Single substitutions in a minibinder against a heme-degrading monooxygenase

The target is the heme-degrading monooxygenase of Shouchella clausii.

Target sequence: MVIVANKTLIRKGEGHKLVKRFDKIGKIEMQKGFLGLEVLVNAKEKEVDEVTISTRWETKADFHAWTKSEAFREAHSGRNARPDYILGNEIEFYDVEVVRMPIAQAQ

Starting binder sequence: SRLVDVREAVKQPSTSLIDAYQNIMRAVDAEEARRKAAGEEDPEEVEEFYERFRDQVTTYFFQAEKLYGPSDNPEGIEVFKAKVRALIDELEQ

A model of the two together, with the target as the first chain:
Amino acid sequence: MVIVANKTLIRKGEGHKLVKRFDKIGKIEMQKGFLGLEVLVNAKEKEVDEVTISTRWETKADFHAWTKSEAFREAHSGRNARPDYILGNEIEFYDVEVVRMPIAQAQ
Amino acid sequence: SRLVDVREAVKQPSTSLIDAYQNIMRAVDAEEARRKAAGEEDPEEVEEFYERFRDQVTTYFFQAEKLYGPSDNPEGIEVFKAKVRALIDELEQ
């Protein structure tokens, strides 16, 4: 299981603009091996806003198959305007070694 | 060279950032498959090399997409391709 995290640096006070772009589900939710998407806001006091788009996948191969898919193309096409509030980003790749889940309550 | 097909894919004209990225990634897949089929190298070392290369190219794509938009902005396409080309040059030293 892997996590691909797009850590985006945004002009202070404007992080909500990126968050809003993820209000609706898309075609990524139907991709093989997709396990979830989270939009993470770093609450630390900073000179910039930090918003991370994190996706989880059963395998890294499933992530790469998505990046070559029509669903990916559709999500990454159709706009020409460069957002002026985005300062930069870094991509982090994590291998998930351990997952601990809550224990379901007995009736 | 471990990146002959990839370098050729970078040279191809592209009408969008996503086209450039997907064509390069397909070339990475094809070049990896060919080197594994040749049987001259440890397949795990070949897989690790191309996996690290994919990670870096994917990083360059998302960075260009964030700063220049996801479509046919020529500046974003050239920034992305220049980054990939520089990575290839570094790895072939």

All structures and effects on binding are computed rather than measured, and may be mistaken.

Round 1 makes P43→V in binder helix 3, and predicted binding is essentially unchanged. Neither proline nor valine keeps a lasting contact with the target, which suggests that this side chain matters little to the interface. The starting design remains the running best.

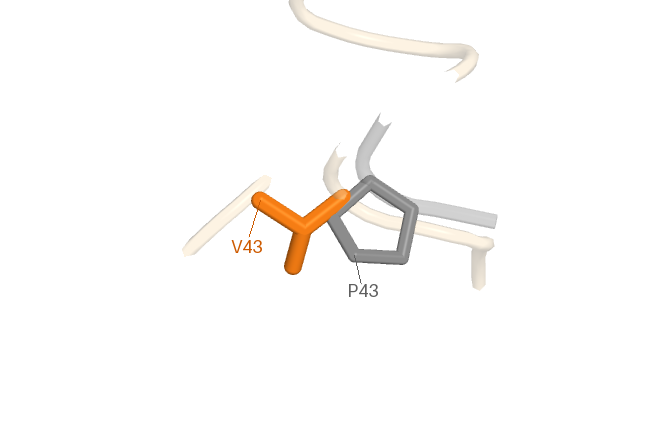
Binder P43→V, with the old side chain gray and the new one orange; target residues, blue in the close-ups, are too distant to appear here. In every panel, a dashed line is a polar contact in that particular model; some don't hold up in repeat predictions, and the text doesn't count them.

In round 2, Y21→F in helix 2 gives a slight predicted gain. Both rings rest against target T67 and F72, so the contacts do not explain the difference. The tyrosine hydroxyl may simply be unhelpful beside a methyl group and a phenyl ring. F21 is carried forward.

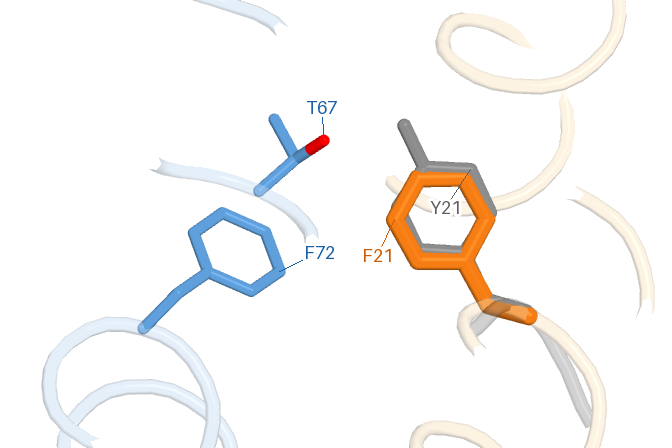
Binder Y21→F with target T67 and F72.

Round 3 tries D55→G in helix 3, and computed binding stays about level. The aspartate forms a salt bridge with target K60 and lies against target F93, whereas glycine only grazes F93. Binder E51 gains a hydrogen bond to target H64, so the bridge may be either dispensable or compensated. The running best keeps D55.

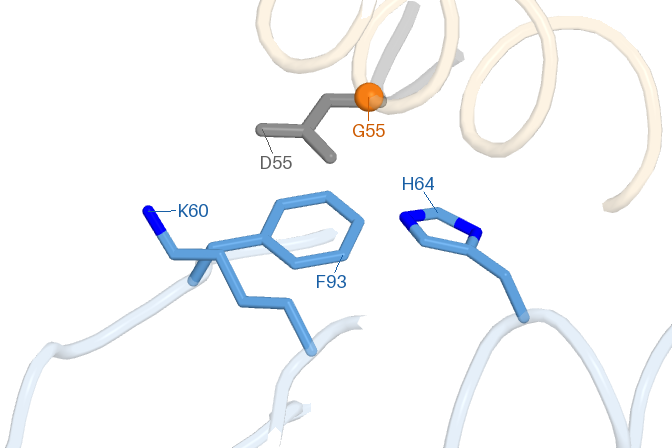
Binder D55→G with target K60, H64 and F93.

With D19→Q in helix 2, the design of round 4 is expected to be a weaker binder. The aspartate makes a salt bridge with target R73, while the neutral glutamine finds no stable partner. Loss of that charge pair is the likely cause, and D19 stays.

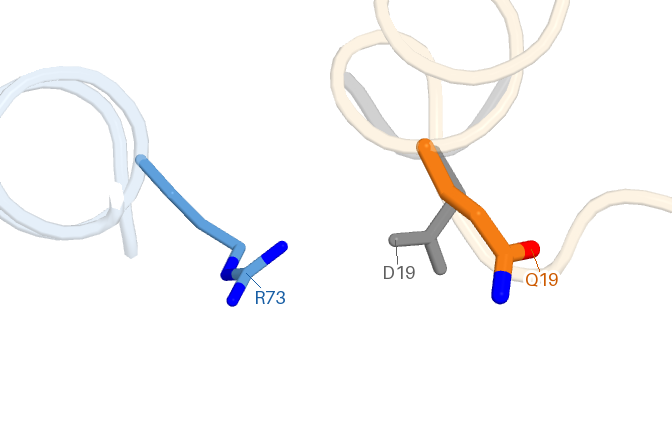
Binder D19→Q with target R73.

Round 5 introduces D55→S in helix 3, with no appreciable change in predicted binding. Serine still touches target F93 but gives up the salt bridge to target K60. As with glycine, binder E51 picks up a hydrogen bond to target H64. Position 55 appears to tolerate small neutral residues, but the substitution is not kept.

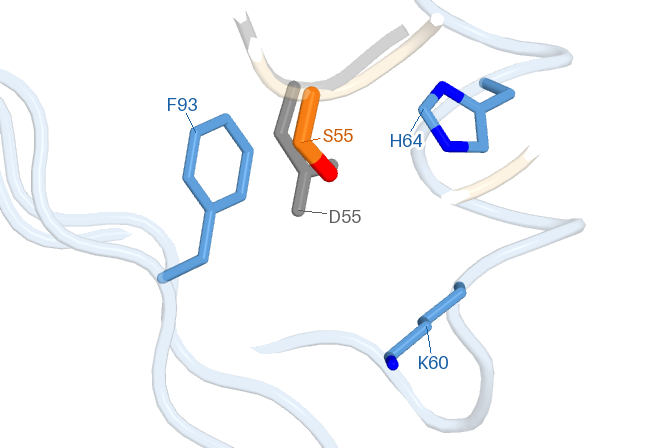
Binder D55→S with target K60, H64 and F93.

In round 6, E51→Y is made in helix 3, and computed binding goes down. Tyrosine stays against target K60 and forms hydrogen bonds to it and to target D95, but the glutamate's salt bridge with K60 is gone. A bulky neutral ring seems a poorer neighbor for this lysine than a flexible acid. E51 is retained.

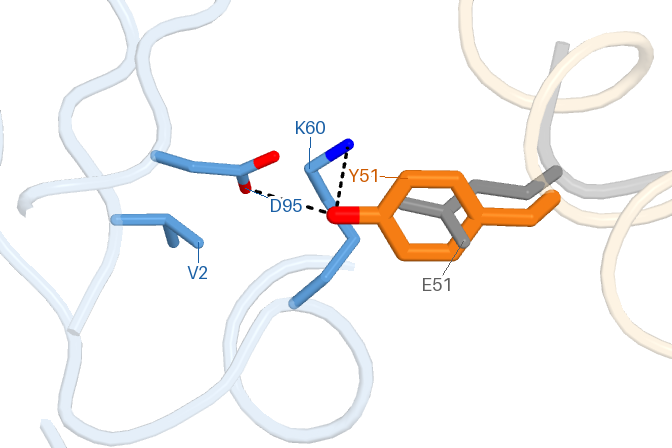
Binder E51→Y with target V2, K60 and D95.

Round 7 makes F62→W in helix 3, and predicted binding is stronger. Phenylalanine touches target F72, H76 and I91. Tryptophan keeps F72 and I91, reaches target V4, N6, F63 and W66, and forms a hydrogen bond with H76. The larger indole probably fills this mostly hydrophobic pocket more completely, and it offers a ring NH that phenylalanine lacks. W62 joins F21 in the running best.

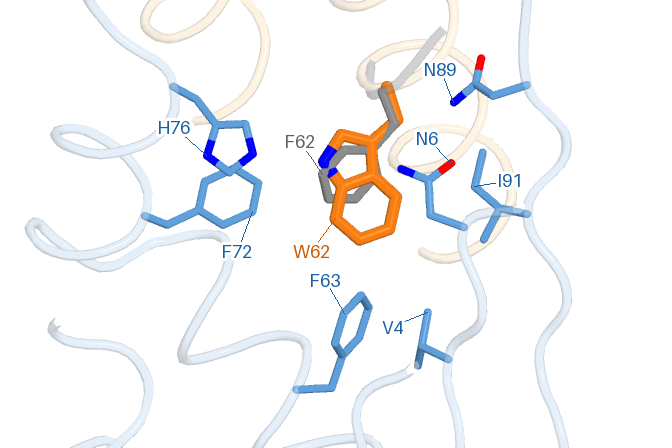
Binder F62→W with target V4, N6, F63, F72, H76, N89 and I91.

Q22→D in helix 2 follows in round 8, at a slight predicted loss. Glutamine forms hydrogen bonds to the backbone of target T67 and S69 and to target R73, and lies along target K68. Aspartate has only a salt bridge with R73, and binder M25 and R26 lose their contacts with K68. The new charge pair apparently falls just short of replacing this network, and Q22 stays.

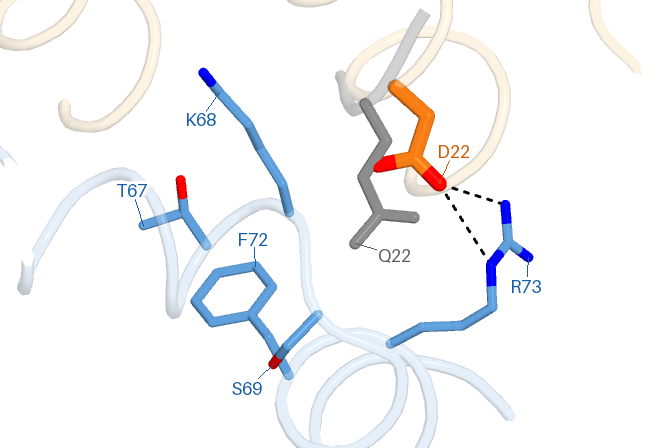
Binder Q22→D with target T67, K68, S69, F72 and R73.

Round 9 tests E51→W in helix 3, and predicted binding is weaker. In the running best the glutamate now simply leans on target K60, without a salt bridge. Tryptophan keeps that contact and adds target A61 and H64, while elsewhere binder D29 loses its close fit with target K68, and binder T59 with target I91. Since tyrosine also fares poorly, a large ring here may disturb how the helices sit. The substitution is dropped.

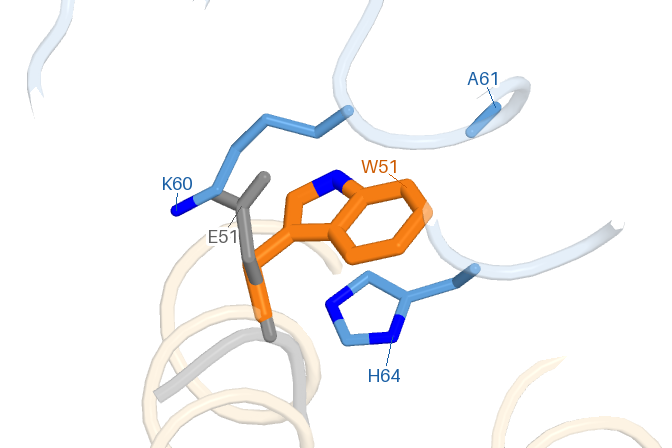
Binder E51→W with target K60, A61 and H64.

In round 10, R54→T in helix 3 leaves computed binding about where it was. Arginine rests on target H64 but holds its positive charge near target K68. Threonine removes that charge and forms a hydrogen bond to H64. Relief of the repulsion may be offset by the smaller surface of the short side chain. The running best is unchanged.

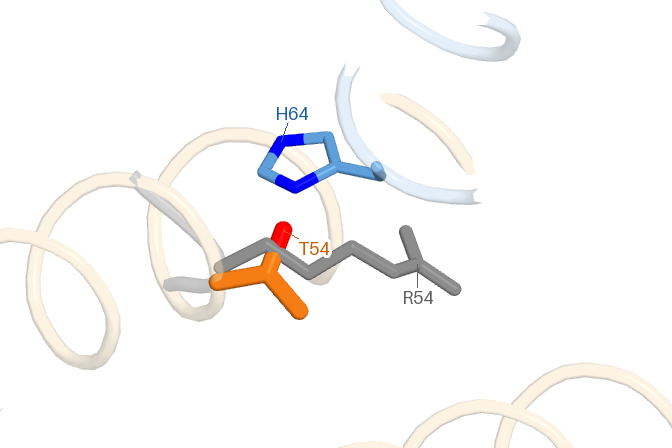
Binder R54→T with target H64.

Round 11 makes Q22→E in helix 2, with neither a predicted gain nor a loss. Like aspartate, glutamate trades the amide's hydrogen bonds, including those to the backbone of target T67 and S69, for a salt bridge with target R73. Its own contacts do not show why it fares better than aspartate, though its extra length may allow a more comfortable bridge. Q22 is retained.

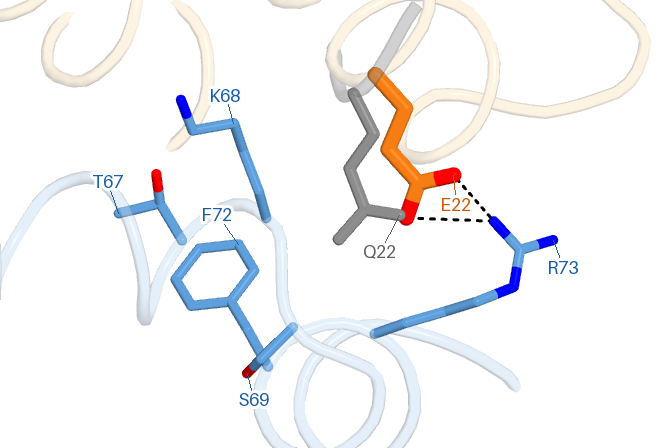
Binder Q22→E with target T67, K68, S69, F72 and R73.

With R54→Q in helix 3, the design of round 12 is expected to be a slightly stronger binder. Glutamine lies against target H64 as arginine does, and replaces the like-charge encounter with target K68 by a hydrogen bond. Threonine also removes the charge, so the benefit probably depends on being long enough to engage both target residues. Q54 is carried forward with F21 and W62.

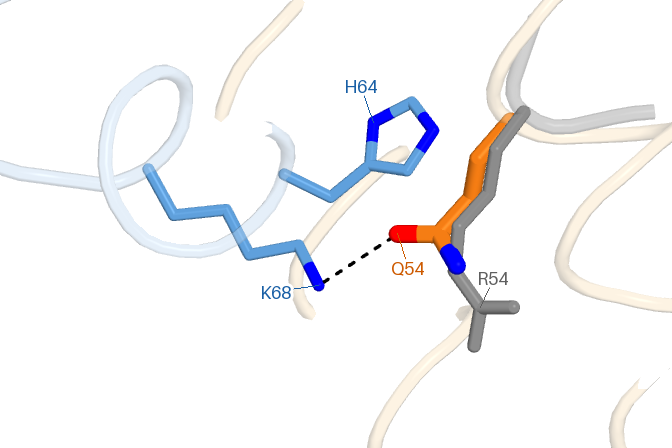
Binder R54→Q with target H64 and K68.

Round 13 makes the reversion W62→F in helix 3, and computed binding goes down slightly. Phenylalanine touches target F72, H76 and I91, but loses target V4, N6, F63 and W66 and the hydrogen bond to H76. The direction agrees with round 7, although the effect is smaller, perhaps cushioned by a new salt bridge between binder E65 and target R79. W62 stays.

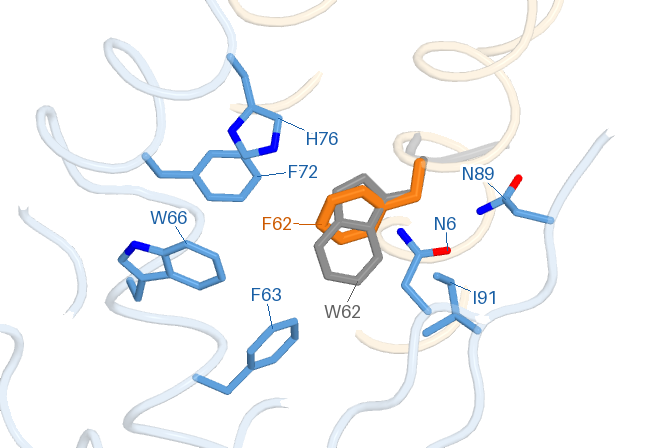
Binder W62→F with target N6, F63, W66, F72, H76, N89 and I91.

In round 14, M25→N in helix 2 has little effect on predicted binding. Both side chains sit against target K68, so this contact does not seem to need a hydrophobic residue. The hydrogen bond from binder Q54 to K68 disappears without evident cost, a caution against crediting that bond alone for round 12. The running best keeps M25.

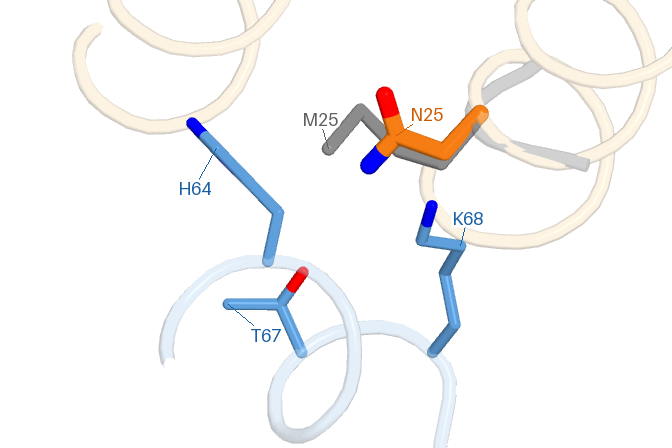
Binder M25→N with target H64, T67 and K68.

Round 15 introduces D55→W in helix 3, and the result is a predicted loss. Tryptophan spreads over target V4, K60, F63, H64 and F93, but forfeits the aspartate's salt bridge with K60 and hydrogen bond to H64. Glycine and serine lose the bridge harmlessly in an earlier design, so bulk is the likelier problem, possibly because binder W62 already occupies the surface at V4 and F63. D55 is retained.

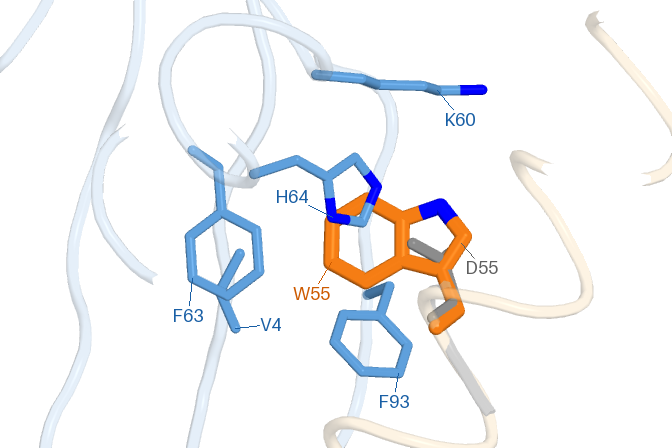
Binder D55→W with target V4, K60, F63, H64 and F93.

Round 16 tries S71→I in the loop after helix 3, and computed binding holds steady. Serine only brushes target G78, R79 and N80, whereas isoleucine settles against target S77, R79 and N80. This polar target loop probably offers little reward for a hydrophobic side chain. The substitution is not kept.

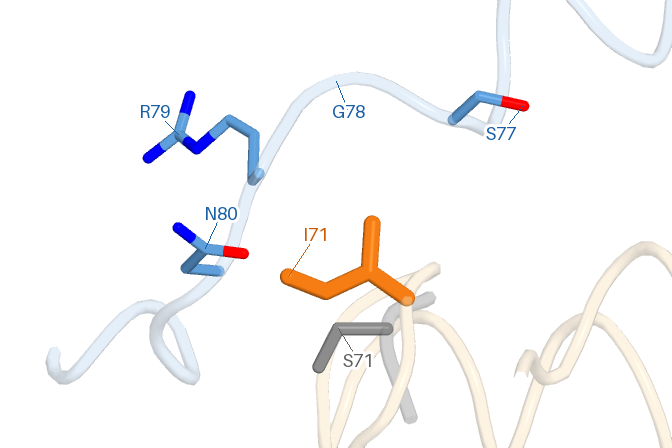
Binder S71→I with target S77, G78, R79 and N80.

The best design overall is that of round 12, which carries Y21→F, R54→Q and F62→W. It is expected to be a far stronger binder than the starting design, with F62→W the largest single step, and its interface is modelled with confidence.

Final binder sequence: SRLVDVREAVKQPSTSLIDAFQNIMRAVDAEEARRKAAGEEDPEEVEEFYERFQDQVTTYFWQAEKLYGPSDNPEGIEVFKAKVRALIDELEQ

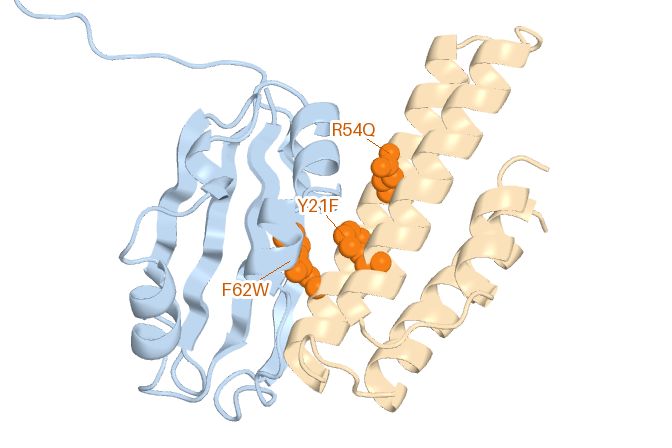
The final complex, with the target pale blue, the binder pale orange and the side chains that differ from the start shown as orange spheres.

The predictions favor a binder anchored by tryptophan at position 62, large enough to reach target V4, N6, F63, W66, F72 and I91 and able to form a hydrogen bond with target H76. Binder I18, F21 and F61 also gather around target F72; of these only position 21 is varied, and phenylalanine is slightly preferred to tyrosine. Around this core, the target's basic residues are best met by acids and amides: aspartate at 19 for target R73, glutamate at 51 for target K60, and glutamine at 54 for target H64 and K68. At binder position 22, glutamine and glutamate serve about equally.

The predictions argue against replacing the acid at binder position 19 with glutamine, against large aromatic residues at 51 or 55 even when they touch more of the target, and mildly against the short aspartate at 22. They are indifferent to small neutral residues at 55 and to the substitutions tried at 25, 43 and 71. Among the sites tested, added bulk is favored only in the hydrophobic pocket that receives binder position 62.